User: The target is the NusG-like N-terminal domain-containing protein from Paludibaculum.

Target sequence: MQQYPWHAIRTKPHQEQIVAEGLRAKGYEDFFPSYRSRRKWTDRIKFVDLPLFDGYVFVRFDPLKWVPIKSTPGVLQIVWGHISEAEIEGVRRLAAGNLTASPCPYLREGMTVRVRSGPLKGVSGVLDKVKNRYVLVLSVHLLQRSVQVEVDAESVEALT

Starting minibinder: DDWIADIVEEAKEDPENAENMIKAFIYYGLTKEQAKRLLEMLESSGYDDPKVIELLKEYLKKLQ

Model: All structures and binding changes discussed here are computed predictions, not experimental observations.

User: The binder's Ala24, in helix 2, rests against the target's Trp80. Does A24I compromise predicted recognition of the target?

Model: No, predicted recognition is about the same, so the starting design remains the parent, the best design so far. Ile24 keeps Trp80 and also reaches the target's Pro63 and Gly81. There seems to be room for more bulk, but little reward for it.

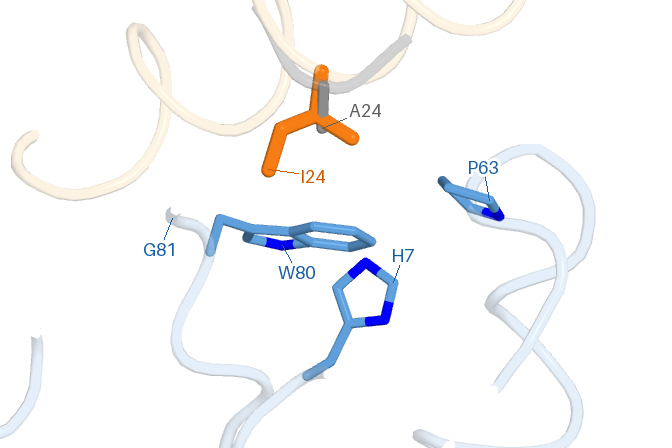
A24I, with the old side chain gray, the new one orange, and target residues His7, Pro63, Trp80 and Gly81 blue. These views use one predicted model apiece and draw its polar contacts as dashes; some don't hold up in repeat predictions, and the text doesn't count them.

User: Leu30, in a binder loop, grazes the target's Leu64. Report the expected binding outcome of L30K relative to the parent.

Model: Likely severely impaired, and the swap is dropped. The mutant has no reliable bound arrangement, so its contacts are unknown. A charged lysine may be poorly tolerated beside the nonpolar Leu64.

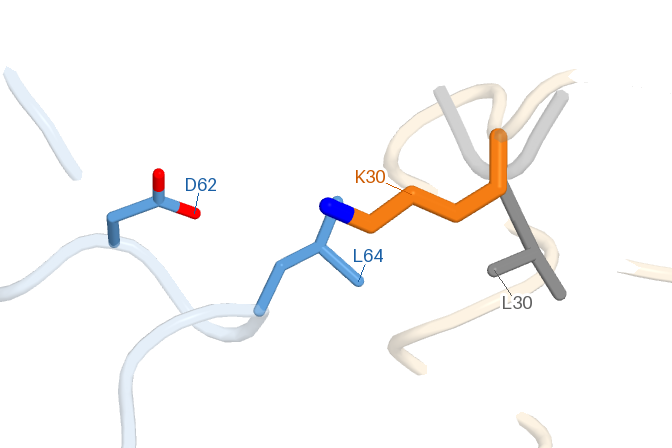
L30K laid onto the parent's pose, with target residues Asp62 and Leu64.

User: The binder's Phe25, in helix 2, lies against the target's Pro63, Leu64, Trp66 and Trp80. Is the F25L mutant predicted to bind better than the parent?

Model: No, it is predicted to be a poorer binder, so the parent stays. Its placement on the target is uncertain. Leucine may be too small to cover the hydrophobic patch that the phenyl ring spans.

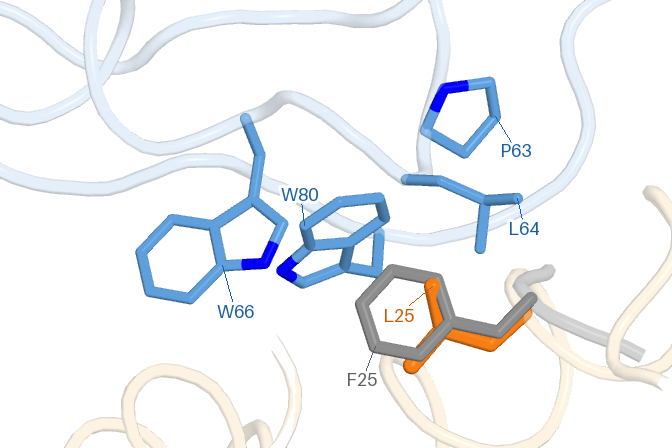
F25L with the target's Pro63, Leu64, Trp66 and Trp80.

User: Asn20, in binder helix 2, leans on the target's Trp80 and hydrogen-bonds to its backbone. Does N20D compromise recognition?

Model: No, modelled recognition is essentially unaffected, and the parent is kept. Asp20 loses the hydrogen bond and only brushes Trp80. The binder's Asn17 also lets go of Trp80, and its Ile7 leaves the target's Trp66. The contacts don't explain why these losses cost so little.

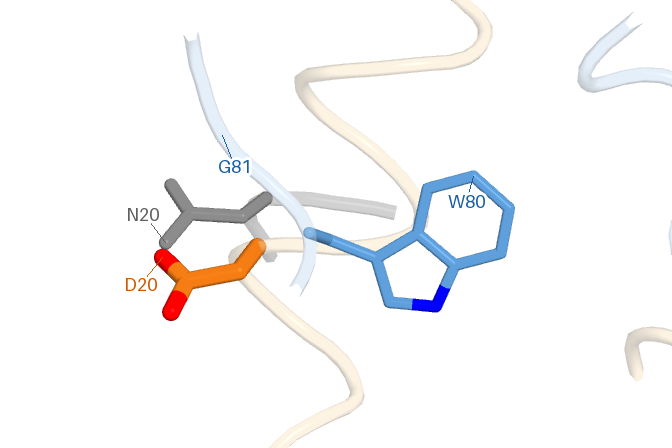
N20D beside the target's Trp80 and Gly81.

User: The binder's Ile7, in helix 1, touches the target's Trp66. What is the expected outcome of I7W?

Model: Binding is likely comparable, so the swap is not adopted. Trp7 also sits against Trp66, and its larger ring finds no new partner, which may be why it adds nothing.

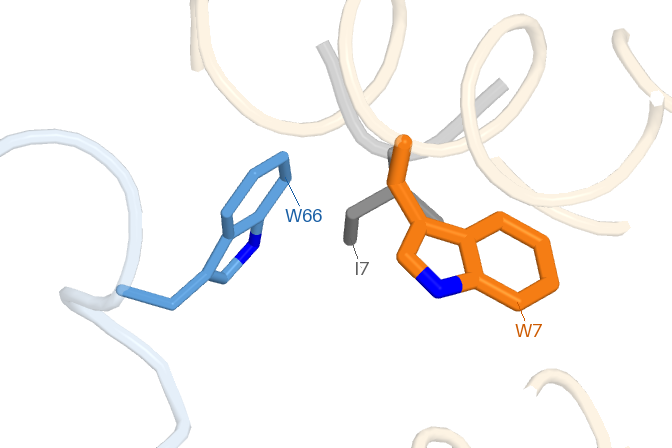
I7W beside the target's Trp66.

User: Asp2, in binder helix 1, has no lasting contact with the target. Is D2S expected to make a better binder?

Model: Yes, it is predicted to bind better, and this mutant becomes the parent. Ser2 makes no lasting contact either, so the interface offers no explanation for the gain.

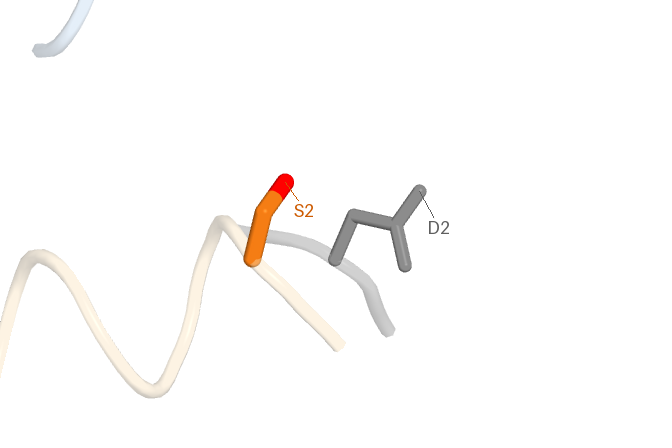
D2S, with no target residue near enough to draw.

User: In this parent, Phe25 still meets the target's Pro63, Leu64, Trp66 and Trp80. Does F25I compromise recognition?

Model: Yes, predicted recognition suffers greatly, and Phe25 stays. Ile25 holds Pro63 and Leu64 but neither tryptophan. The binder's Ile7 also loses Trp66, and its Asn17 loses a hydrogen bond to the Trp80 backbone. New contacts from binder Asp6 to target Val67 and binder Tyr28 to target Tyr4 do not compensate. A short, branched side chain apparently cannot bridge the patch.

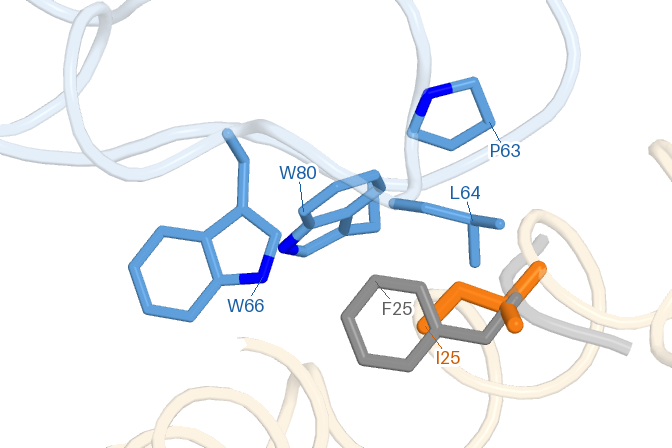
F25I among target residues Pro63, Leu64, Trp66 and Trp80.

User: The binder's Met21, in helix 2, presses against the target's Trp80. Report the expected outcome of M21F.

Model: Binding is likely much weaker, so Met21 is retained. No dependable bound structure emerges. Perhaps a rigid ring cannot fit where flexible methionine bends around Trp80.

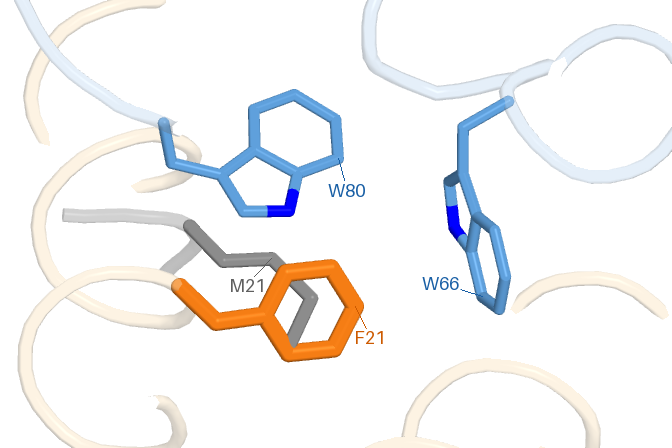
M21F with the target's Trp66 and Trp80.

User: Tyr28, in binder helix 2, contacts the target's Pro5 and Pro63. Is the Y28A mutant predicted to bind better than the parent?

Model: Yes, it is computed to be the better binder and becomes the parent, with D2S carried along. Ala28 gives up Pro5, keeps Pro63 and adds the target's Leu64. Removing the bulky ring may let the helix settle more snugly against that target loop.

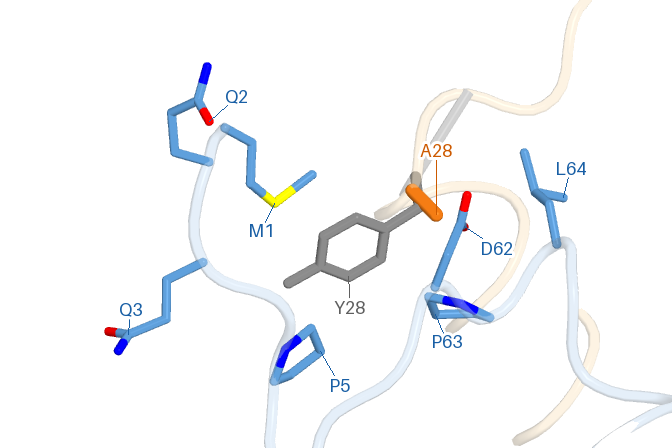
Y28A with nearby target residues, including Pro5, Asp62, Pro63 and Leu64.

User: The binder's Glu10, in helix 1, lies along the target's Trp66 and forms a salt bridge with its Lys70. Does E10R compromise recognition?

Model: Yes, recognition is predicted to weaken, and the swap is discarded. Arg10 still touches Trp66, but the salt bridge is gone. Replacing an attractive pair with two positive charges probably accounts for the loss.

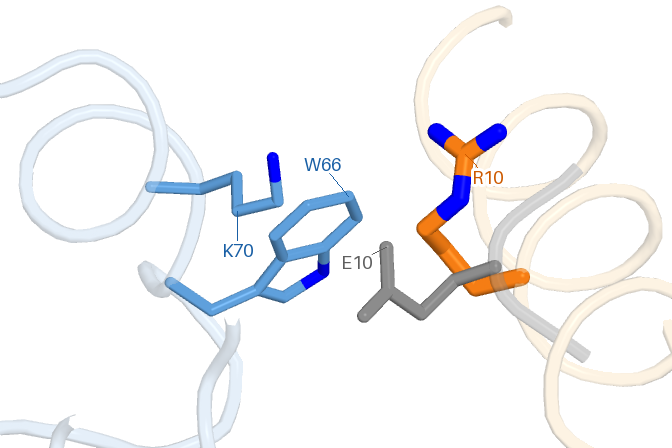
E10R beside the target's Trp66 and Lys70.

User: Trp3, in binder helix 1, now only skims the target's Leu64 and Trp66. How is W3F expected to compare with the parent?

Model: Likely about level, so Trp3 remains. Phe3 sits more firmly on Leu64 but no longer brushes Trp66. Either aromatic ring seems adequate here.

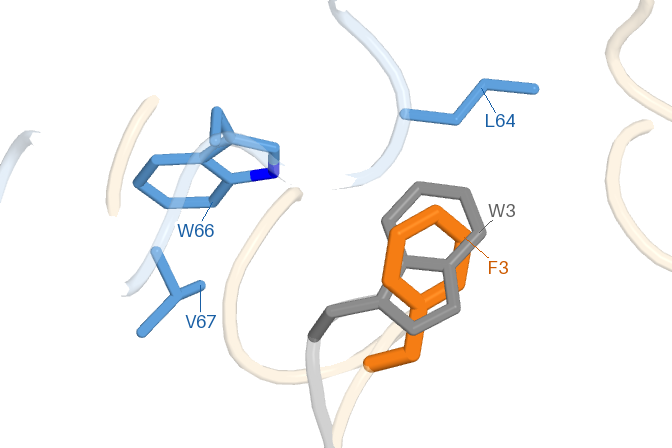
W3F with target residues Leu64, Trp66 and Val67.

User: With D2S/Y28A in place, the binder's Phe25 touches the target's Pro63, Leu64, Trp66 and Trp80. Is F25L predicted to improve on this parent?

Model: No, it is again modelled as a poorer binder and is left out. This time the contacts can be read: Leu25 keeps Pro63 and Leu64 and loses both tryptophans. That supports the idea that reach matters, though it doesn't explain why isoleucine costs more.

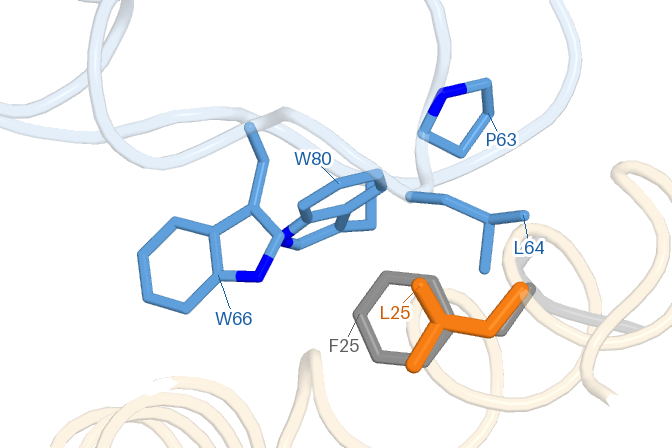
F25L amid the target's Pro63, Leu64, Trp66 and Trp80.

User: The binder's loop residue Leu30 now rests fully on the target's Leu64. Does L30M compromise recognition?

Model: No, computed recognition holds steady, and the parent is unchanged. Met30 makes the same contact. Taken with the lysine result, this suggests that nonpolar character matters more here than exact shape.

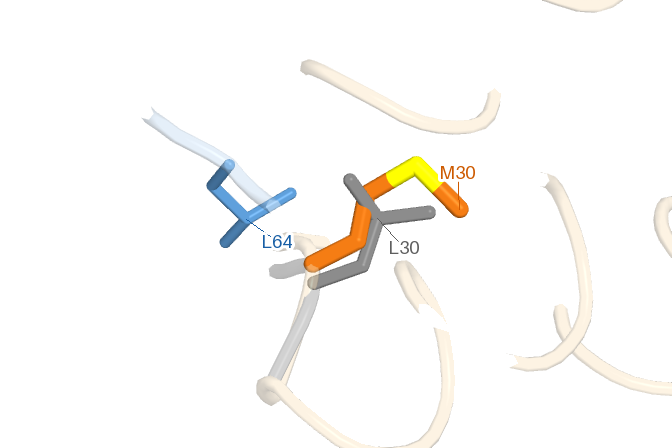
L30M next to the target's Leu64.

User: The parent's Ile7 sits against the target's Trp66. Report the expected binding outcome of I7T.

Model: Likely improved, making D2S/I7T/Y28A the parent. Thr7 forms a hydrogen bond with Trp66, plausibly between its hydroxyl and the indole NH. That specific polar pairing may offer more than the packing of either isoleucine or tryptophan.

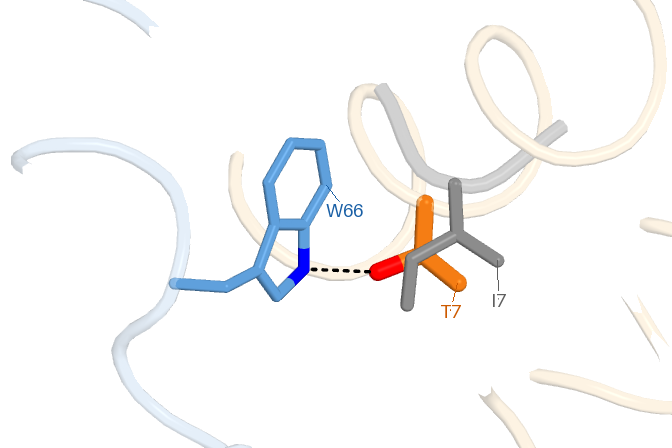
I7T next to the target's Trp66.

User: The binder's Phe25 now contacts the target's Pro63, Leu64 and Trp66. Is F25W expected to make a better binder?

Model: No, predicted binding is poorer, so Phe25 is kept. Trp25 touches all three, adds the target's Trp80 and hydrogen-bonds to the Pro63 backbone. However, binder Thr7 loses its bond to Trp66, binder Asp6 leaves target Val67, and binder Ala24 leaves Pro63. The larger ring seems to gain its contacts by displacing others.

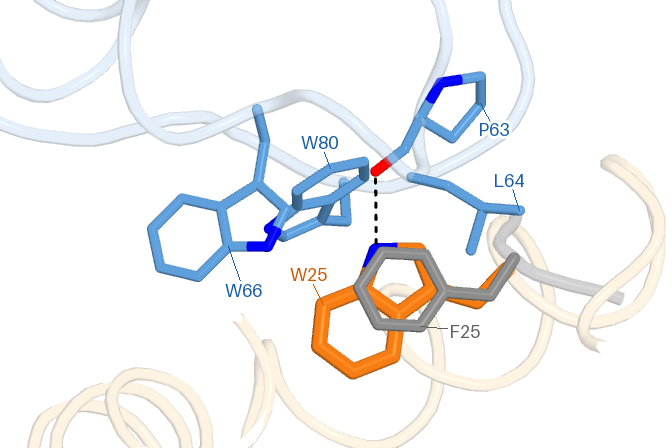
F25W with target residues Pro63, Leu64, Trp66 and Trp80.

User: Asp14, in a binder loop, hydrogen-bonds to the target's Gln77. Does D14Q compromise recognition?

Model: No, predicted recognition is much the same, and Asp14 stays. Gln14 keeps the hydrogen bond and also lies against Gln77. Binder Glu13 gains a salt bridge with target Lys70, while binder Tyr27 loses touch with target Pro5. These changes may offset each other.

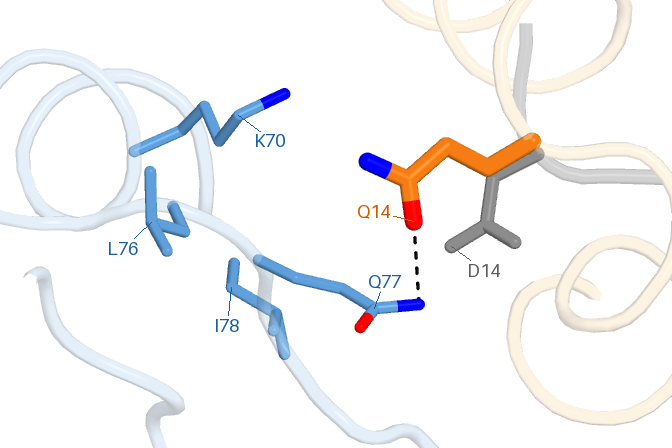
D14Q with the target's Lys70, Leu76, Gln77 and Ile78.

User: The parent's Ala24 touches the target's Pro63 and Trp80. What binding outcome is expected for A24S?

Model: Likely comparable, so the swap is not carried forward. Ser24 keeps both contacts. Since isoleucine is also neutral, the position appears tolerant of modest changes in size and polarity.

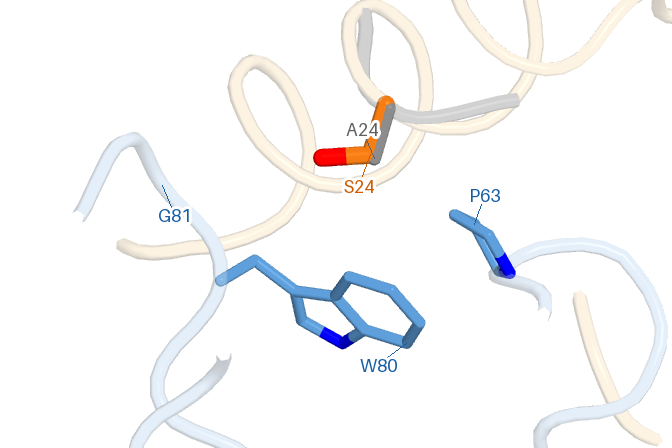
A24S beside the target's Pro63, Trp80 and Gly81.

User: Which design is best overall?

Model: The D2S/I7T/Y28A mutant, which is predicted to bind far better than the starting design and has a confidently modelled interface.

Final sequence: DSWIADTVEEAKEDPENAENMIKAFIYAGLTKEQAKRLLEMLESSGYDDPKVIELLKEYLKKLQ

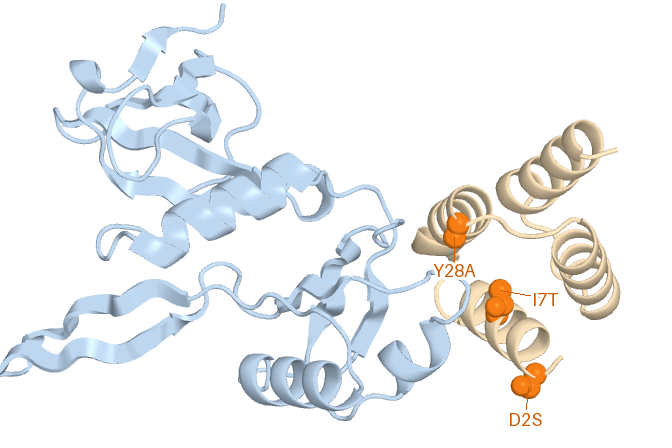
The whole final complex, with the target pale blue, the binder pale orange and the side chains changed by D2S/I7T/Y28A as orange spheres.

User: What does this target want from a binder?

Model: The predictions favor well-fitted nonpolar cover over the target's Pro63, Leu64, Trp66 and Trp80. On the binder, that means phenylalanine at 25, flexible methionine at 21, small alanine at 28, and leucine or methionine at 30. They also favor two polar partners: Thr7 to hydrogen-bond with the target's Trp66, and Glu10 to pair with its Lys70. Serine is preferred to aspartate at binder position 2 for reasons that remain unclear, while positions 3, 14, 20 and 24 tolerate the swaps tried.

They disfavor leucine, isoleucine or tryptophan at 25, a phenyl ring at 21, and positive charge at 10 or 30. None of the swaps that add bulk improves predicted binding, so fit appears to matter more than size.